Student: Which surface of the target, the N-terminal domain of the co-chaperone DjlA, does this 76-residue minibinder cover? Here are the two sequences I'm starting from.
Target: MKTIDWTRDELVAYILLFAAHSDFKEDNHERNVIISKVDMQTFQEIHDEFDSDNDYQGIQKIMLSLRQHGYDKDDVEILLADIKVLFFSDGEFNVNEQNMLRSLERLFKTL
Starting binder: SEEEEEEEEPIEIIEILMELIEEIVEEAKKENLSKKEQKQLKHFIRFLMSMLNQIAKEMNEEDAKEFKDVIEELLQ

Backbone model:
């Protein structure tokens, strides 16, 4: 069995990067939201890992780490709220962000 | 082999991705979408498709062949 050596904060940072990359862009505001969850060194390490992963590898790591950390329904609701904060940060909730949230919510319900 | 049992969730992921693609492709056919929205939907569909294609690479060749046929039907 593969294991992911992420803290809960590293997991959240990875998820937010994954979510922000739905349009293949990351802006400074989204970066600042993620940095508010982890320090700068951790952010760079997670970003480097994210850049090396393909999208399916990303989903596998996310789901495995969520299960390893024992995320329950309340934890998932908080996580989805963090993703919404990321997406509403510029005052717009576009179709890519809507579908990313919809997709992640559906995946997270399998926990 | 035991590590593969811990990853049985790929079947659930596959089902969810296919459901999402089907729903989003249907939404993309609606005639009241802006050009920007249409591009965003196509972009997101390609994003989901890339994950399904990566999953197919991890299947045996028999299953991968069947799976890719199903994926192509979803797209067009």
């Amino acid at each position: 069995m593969k294991t992911i050596d992420w803290t809960r904060d590293e997991l959240v940072a990875y998820i937010l990067l994954f979510a922000a990359h739905s349009d293949f862009k990351e802006d400074n505001h989204e970066r600042n939201v993620i940095i508010s969850k982890v320090d700068m060194q951790t952010f760079q390490e997670i970003h480097d890992e994210f850049d090396s992963d393909n999208d399916y590898q990303g989903i596998q790591k996310i789901m495995l780490s969520l299960r390893q950390h024992g995320y329950d329904k309340d934890d998932v609701e908080i996580l989805l709220a963090d993703i919404k904060v990321l997406f509403f940060s510029d005052g717009e909730f576009n179709v890519n962000e809507q579908n990313m949230l919809r997709s992640l919510e559906r995946l997270f319900k399998t926990l | 082999s035991e590590e593969e049992e811990e990853e049985e969730e790929p079947i659930e992921i596959i089902e969810i991705l296919m459901e999402l693609i089907e729903e989003i492709v249907e939404e993309a056919k609606k005639e009241n979408l802006s050009k920007k929205e249409q591009k965003q939907l196509k972009h997101f569909i390609r994003f989901l498709m890339s994950m399904l294609n990566q999953i197919a690479k991890e299947m045996n060749e028999e299953d991968a062949k069947e799976f890719k046929d199903v994926i192509e039907e979803l797209l067009q």

Tutor: It covers a mostly helical surface with two characters. One part is greasy and aromatic: the target's F18, F24, Y56, I59, M63, M100 and L107. The other is strongly basic, with the target's R67, R102 and R106. Polar residues, including the target's N54, D55, Q60, N94, N96 and N99, lie among them. The binder lays two helices across this surface. Helix 1 sends acids such as E9, E23 and E27 to the arginines, while I13, I16 and L20 pack nearby. Helix 2 brings F44, F47, M51 and I55 to the greasy part. The structures are computed models, and every shift in binding here is a prediction, not a laboratory measurement. Each variant is compared with the baseline, the best design so far, and replaces it only if it is predicted to bind better.

Student: Start with F44Q on helix 2. What happens when that aromatic ring becomes a polar amide?

Tutor: Predicted affinity falls sharply, so the baseline stays. In the baseline, the binder's F44 packs against the target's S22, N99, M100 and S103. Q44 keeps only N99 and M100. A likely reason is that glutamine is too polar to replace the greasy contact of a phenyl ring. Elsewhere, the binder's M51 gains the target's I59 while I13 loses it.

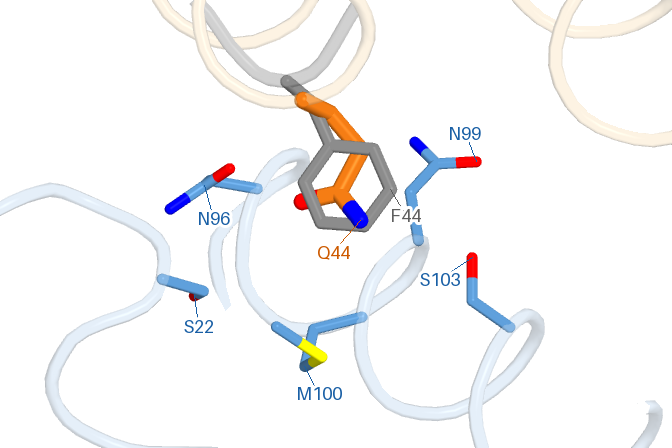
F44Q in close-up, with the old side chain in gray, the new one in orange and the target's S22, N96, N99, M100 and S103 in blue. Only one of the repeated predictions is pictured each time, with dashes for its possible hydrogen bonds; a bond that most other predictions lack is treated as absent in the text.

Student: One turn further along helix 2 is F47. What does F47L do, given that leucine is also greasy?

Tutor: It is predicted to destabilize the complex by a large margin, and F47 remains. The baseline's F47 packs on the target's F18, D55 and M100, but L47 holds on to D55 alone. Leucine is hydrophobic yet smaller and not aromatic, which probably leaves it a poor substitute beside the target's F18 and M100. The binder's M51 picks up F18 and I59, but that evidently doesn't make up the difference.

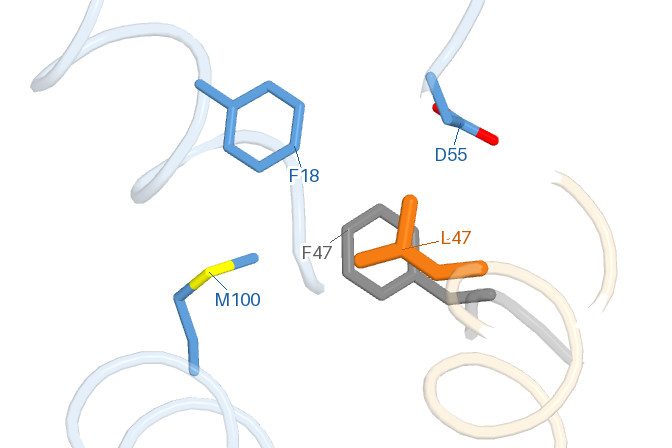
F47L in close-up, with the target's F18, D55 and M100.

Student: Next, three mutations together on helix 2: E37D, L41S and H43E. How does this variant compare?

Tutor: Predicted affinity is essentially unchanged, so the baseline isn't replaced. D37 still packs on the target's V95, as E37 did. L41 also packs there, whereas S41 only grazes V95 and N99. H43 hydrogen-bonds to the backbone of the target's S22 and packs on F24; E43 loses both and merely brushes N96. Perhaps these contacts matter little to the prediction, or perhaps the three effects cancel. The combination can't tell us which.

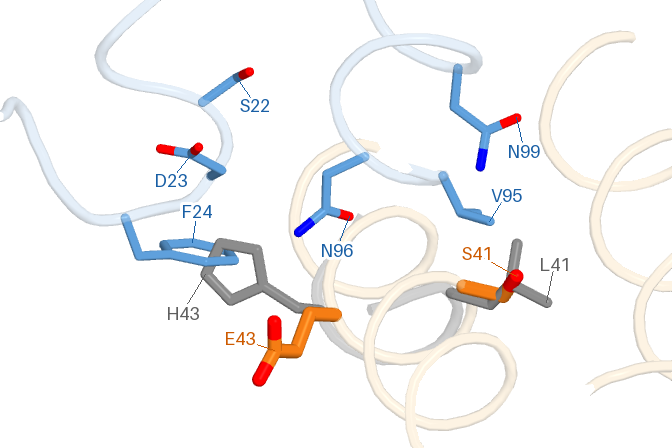
L41S and H43E in close-up, with the target's S22, D23, F24, V95, N96 and N99.

Student: Now helix 1. E23 faces the arginines, so what does E23K do?

Tutor: The modelled interface deteriorates badly, and E23 is retained. In the baseline, E23 forms salt bridges with the target's R102 and R106. The variant's model is too uncertain to place K23 reliably, so its contacts can't be read. The charge offers a reasonable inference: lysine is positive, like both arginines, so attraction gives way to repulsion.

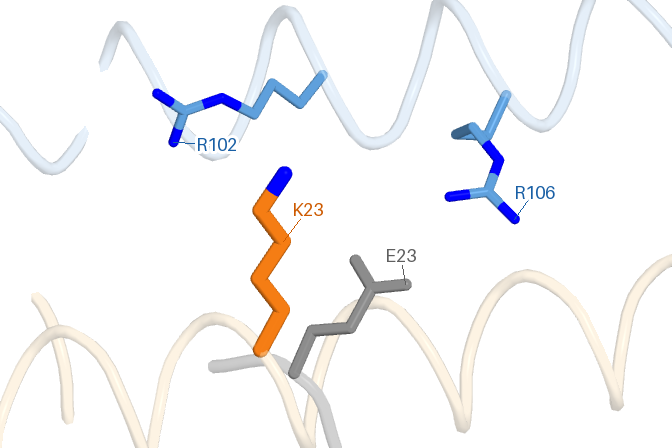
E23K in close-up, with the target's R102 and R106.

Student: And E23P, at the same position?

Tutor: This variant, too, is predicted to bind much worse, and the baseline holds. P23 makes no lasting contact with the target, so both salt bridges go. The damage spreads: the binder's E27 loses its salt bridge with R102, E37 loses V95, and S50 loses its hydrogen bond to D55. Proline fits poorly in the middle of a helix, which may be why distant contacts suffer as well.

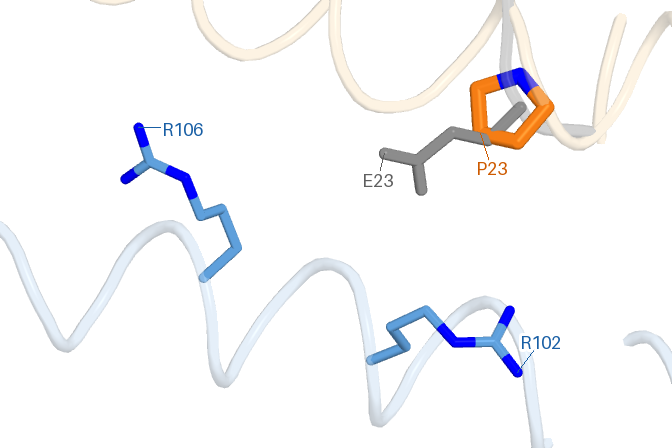
E23P in close-up, with the target's R102 and R106.

Student: What about E23M, which is long and flexible but uncharged?

Tutor: Predicted affinity falls again, clearly but less drastically than with lysine or proline. M23 still packs on the target's R102, but no salt bridge to R102 or R106 survives. Methionine can offer contact but no negative charge, and that is probably the loss. E23 stays in the baseline.

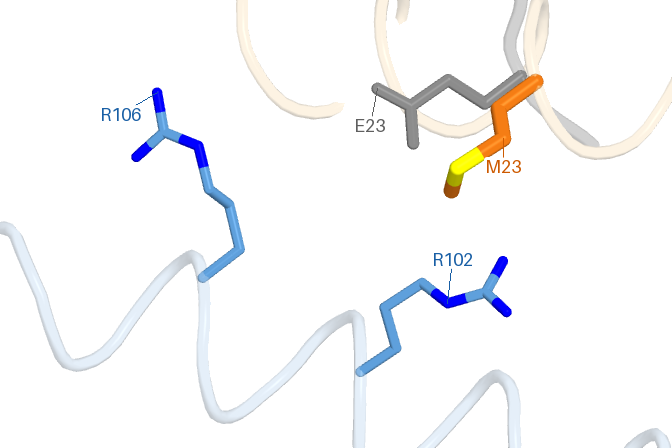
E23M in close-up, with the target's R102 and R106.

Student: Back to helix 2 for F47Y. The ring stays and gains a hydroxyl. Does that matter?

Tutor: It matters a great deal: the variant is predicted to bind far worse, and the baseline keeps F47. Y47 still packs on the target's D55 and M100 but loses F18, the contact that F47L also lost. The added polar hydroxyl may suit this greasy spot poorly. There are changes further away too. The binder's Q54 gains hydrogen bonds to the backbone of D55 and Y56, while I13 loses I59, E23 loses R102 and S50 loses D55.

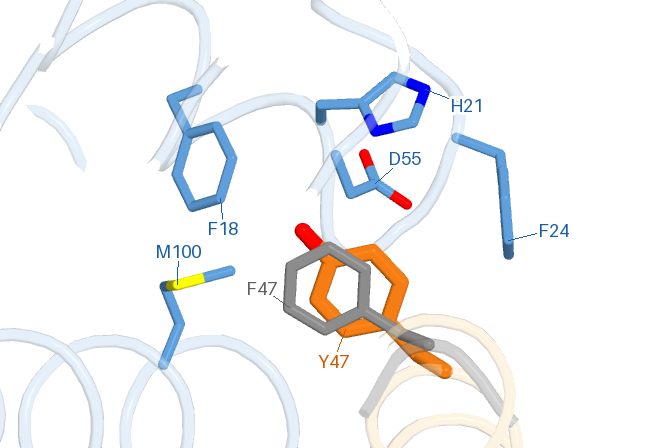
F47Y in close-up, with the target's F18, H21, F24, D55 and M100.

Student: Another triple: E23V on helix 1, with L41M and Q54D on helix 2. What is the result?

Tutor: There is no real change in predicted affinity, and the baseline stands. V23 only skims the target's R102, so both of E23's salt bridges are gone. M41 packs on V95 just as L41 did. Q54 packs on N54 and Y56 and hydrogen-bonds to N54, while D54 keeps only the packing on N54. The contacts don't explain why so little is lost, especially as E23M alone did worse. One of the partner mutations may compensate, but nothing here isolates it.

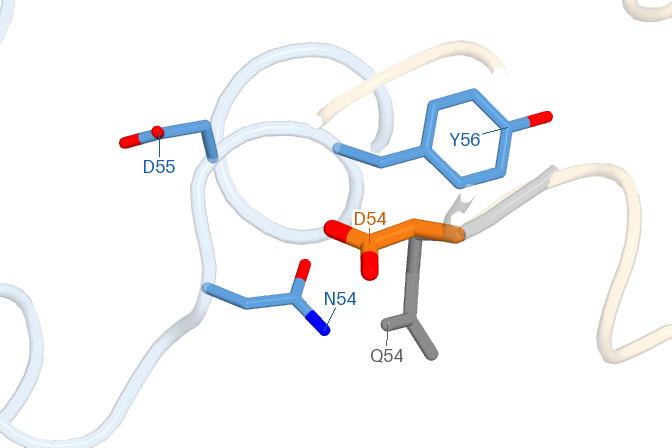
Q54D in close-up, with the target's N54, D55 and Y56.

Student: How about M51I on helix 2, one greasy side chain for another?

Tutor: The prediction barely moves, so M51 remains in the baseline. I51 keeps the packing on the target's D55 and Y56 and adds I59. Meanwhile the binder's I13 loses I59, E23 loses its salt bridge with R102, and L41 loses V95. Q54 gains hydrogen bonds to the backbone of D55 and Y56. Both side chains are hydrophobic, so the spot probably accepts either, with gains and losses roughly balancing.

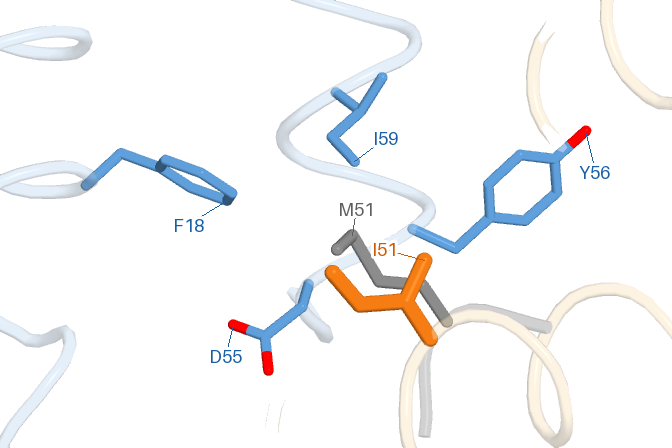
M51I in close-up, with the target's F18, D55, Y56 and I59.

Student: E23D keeps the negative charge but shortens the side chain. What is predicted?

Tutor: The complex is predicted to be destabilized, plainly though not drastically, and E23 is kept. D23 holds its salt bridge with the target's R106 but loses the one with R102. The binder's E27 also loses its salt bridge with R102, and L41 no longer packs on V95. Aspartate has the right charge, so its shorter reach is the likely drawback.

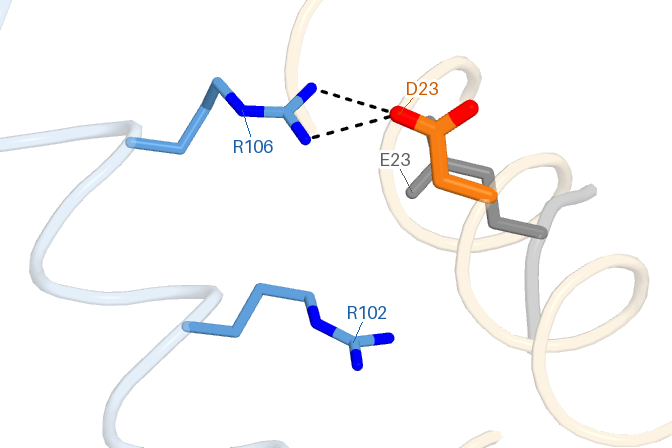
E23D in close-up, with the target's R102 and R106.

Student: I24 sits right beside it on helix 1. What does trimming it with I24A do?

Tutor: Very little: predicted affinity stays about level, and the baseline is unchanged. I24 packs on the target's N99, while A24 hardly reaches it. The binder's E27 gains a hydrogen bond to N99, and Q40 loses its packing on V95 and N96. Since N99 is polar, a large greasy side chain facing it may contribute little.

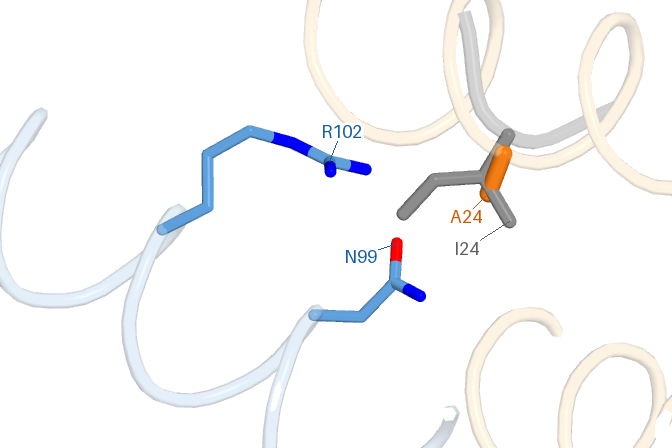
I24A in close-up, with the target's N99 and R102.

Student: Then E6D on helix 1, with F44I and I55M on helix 2?

Tutor: The modelled interface deteriorates severely, leaving the baseline in place. E6 only brushes the target's M1, and D6 has no lasting contact. M55 packs on Y56 just as I55 did. F44 loses more: I44 keeps N99 and M100 but gives up S22 and S103, the same pair lost with F44Q. That makes the missing ring a plausible culprit, although the variant doesn't isolate it. The binder's Q54 also loses its hydrogen bond to N54.

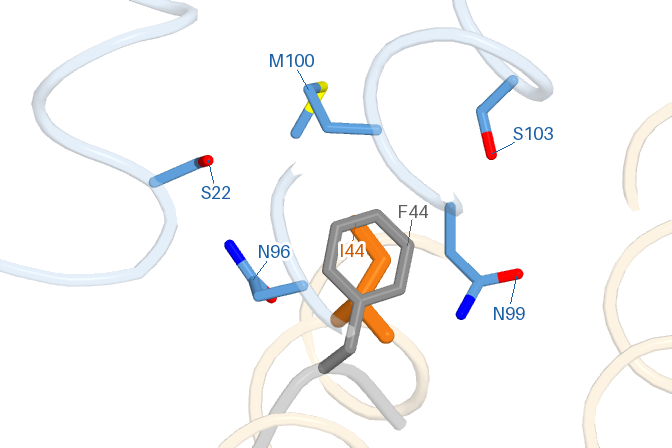
F44I in close-up, with the target's S22, N96, N99, M100 and S103.

Student: Next come P10N near the start of helix 1, and S50N and I55T on helix 2. How do they fare together?

Tutor: This variant is predicted to bind worse, by a clear margin, so none of the three is carried forward. P10 barely meets the target's Y56, whereas N10 forms a hydrogen bond to Q60. S50's hydrogen bond to D55 disappears with N50, and T55 still packs on Y56. Elsewhere, the binder's I13 loses I59 and E23 loses its salt bridge with R102. The new bond at position 10 doesn't rescue the group, and no single mutation can be blamed.

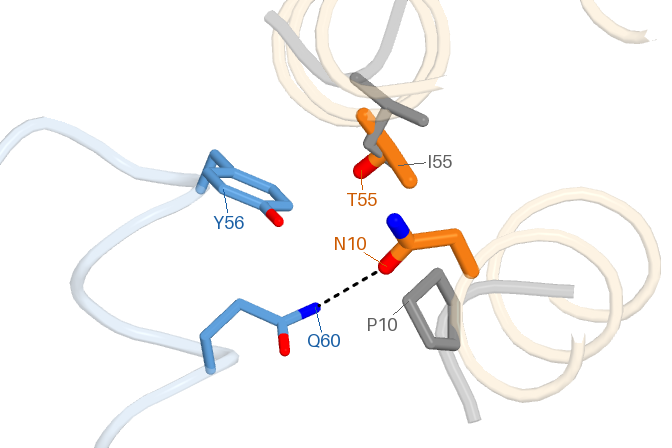
P10N and I55T in close-up, with the target's Y56 and Q60.

Student: What about E9S and E23R on helix 1, with E37M on helix 2?

Tutor: Predicted affinity drops steeply, and the baseline survives. None of the three new side chains is placed with confidence, so only the old contacts are informative: E9 with the target's R67, E23 with R102 and R106, and E37 on V95. Two acids facing arginines are lost, and one becomes a positive arginine. Charge repulsion is a sensible inference, in line with E23K, but the shares can't be separated.

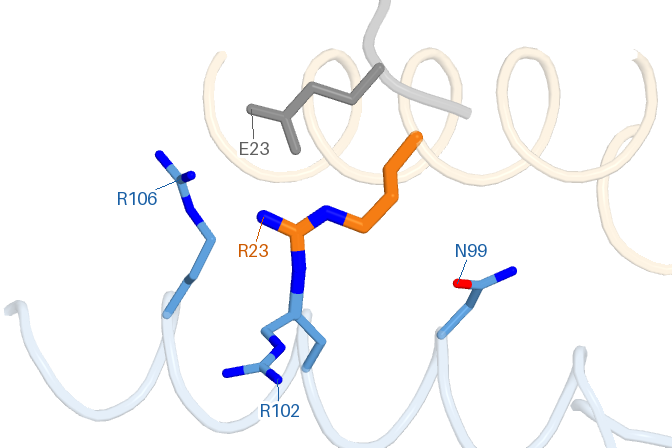
E23R in close-up, with the target's N99, R102 and R106.

Student: And E19Y on helix 1, with F44W and Q54N on helix 2?

Tutor: It is predicted to bind much worse, so the baseline continues. The new side chains can't be placed reliably here either. Before the change, E19 grazes the target's R106, F44 packs on S22, N99, M100 and S103, and Q54 contacts N54 and Y56. Tryptophan is aromatic but bulkier than phenylalanine, so it may not fit at position 44. With three mutations at once, that remains a guess.

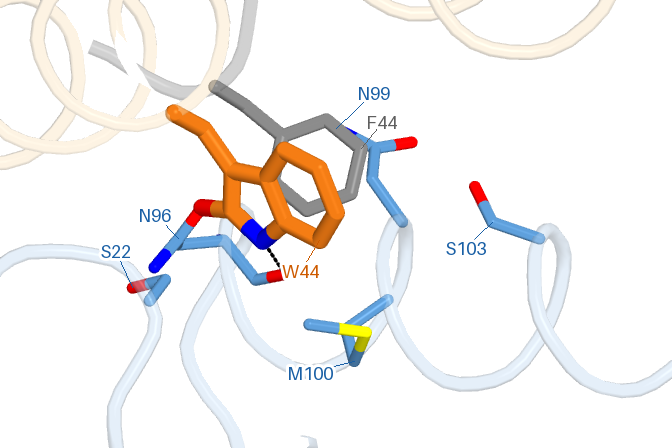
F44W in close-up, with the target's S22, N96, N99, M100 and S103.

Student: Now three acids on helix 1 change together: E9N, E19Q and E27Y. What follows?

Tutor: The complex is predicted to be clearly less stable, and all three acids stay in the baseline. E9's salt bridge with the target's R67 and E27's with R102 both vanish, and neither N9 nor Y27 makes a lasting contact. Q19 grazes R106 much as E19 did. Losing negative charge opposite a basic patch is the probable cause, though the mutations aren't separated.

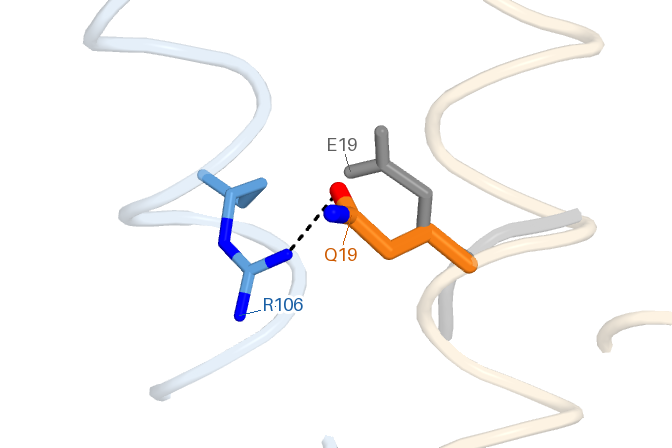
E19Q in close-up, with the target's R106.

Student: What does the combination of I24V and E26K on helix 1 with E37D on helix 2 do?

Tutor: Predicted affinity rises, and this variant becomes the new baseline, carrying all three mutations. The contacts don't explain why. V24 only skims the target's N99 and R102, where I24 packed on N99. Position 26 has no lasting contact with the target before or after. D37 packs on V95 as E37 did, and the binder's Q40 even loses V95. No single mutation can claim the gain.

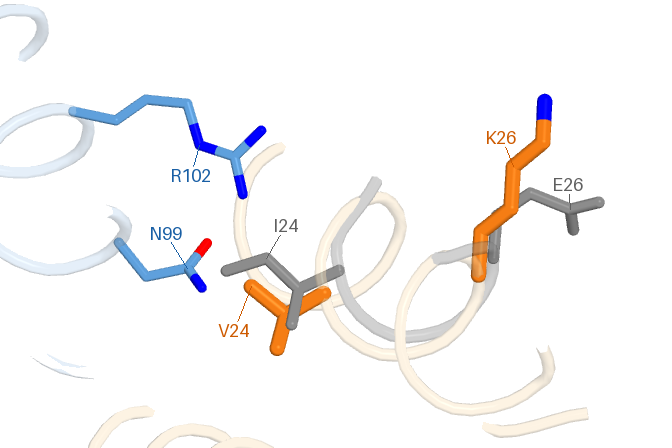
I24V and E26K in close-up, with the target's N99 and R102.

Student: On that new baseline, what does P10D do?

Tutor: The modelled interface improves again, and P10D joins the baseline. P10 barely touched the target's Y56, while D10 hydrogen-bonds to Q60. Nearby, the binder's E9 now also packs on R67, and L17 packs on Y56. This mutation was made alone, so the predicted gain belongs to it. A polar side chain can pair with Q60 in a way that proline's cannot, which is a likely part of the reason. P10N made that bond too, but in a group that did worse, so the bond may not be the whole story.

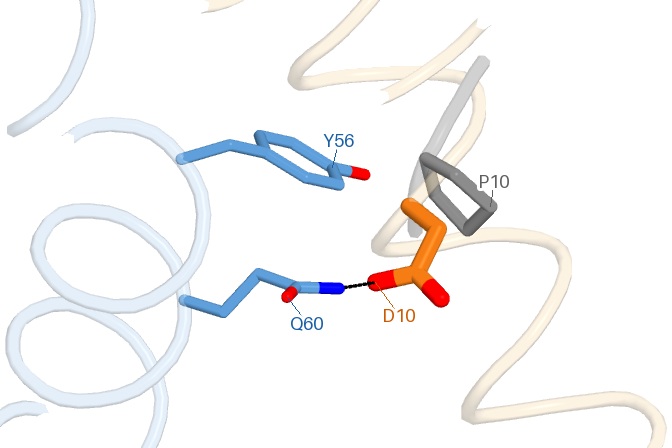
P10D in close-up, with the target's Y56 and Q60.

Student: So which design is best overall, and what does this target want from a binder?

Tutor: The best is this last one, which carries P10D, I24V, E26K and E37D and is predicted to bind better than the start.
Final binder: SEEEEEEEEDIEIIEILMELIEEVVKEAKKENLSKKDQKQLKHFIRFLMSMLNQIAKEMNEEDAKEFKDVIEELLQ

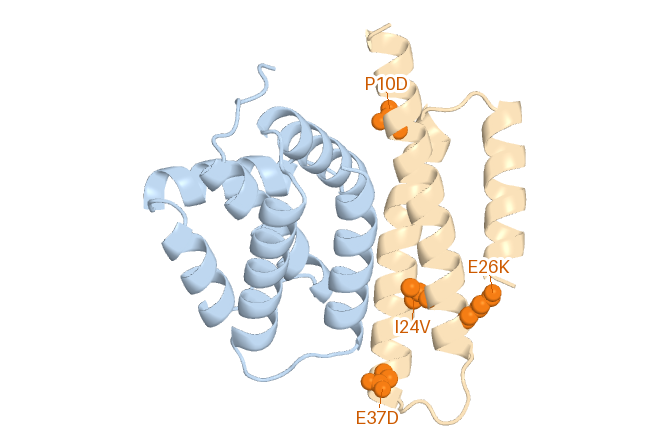
The whole final complex, with the target in pale blue, the binder in pale orange and the side chains that differ from the start as orange spheres.

Tutor: The predictions favor a binder that answers both characters of the surface. For the greasy part, they favor phenylalanine at positions 44 and 47. At 47, leucine and tyrosine each failed alone; at 44, glutamine failed alone, while isoleucine and tryptophan failed only in company. For the target's R102 and R106, they favor glutamate at 23: lysine, proline, methionine and aspartate were all worse there alone. Valine held level in a group, so that preference isn't absolute. Acids at 9 and 27 also look useful opposite R67 and R102, though they were only tested in combinations. At 10, aspartate near Q60 is favored over proline.

Other places look more forgiving. Position 51 accepts methionine or isoleucine, and 24 tolerates a smaller greasy side chain. Changes at 41 and 43 cost little in the groups that held level. What the predictions advise against is positive charge or proline at 23, and replacing the rings at 44 and 47.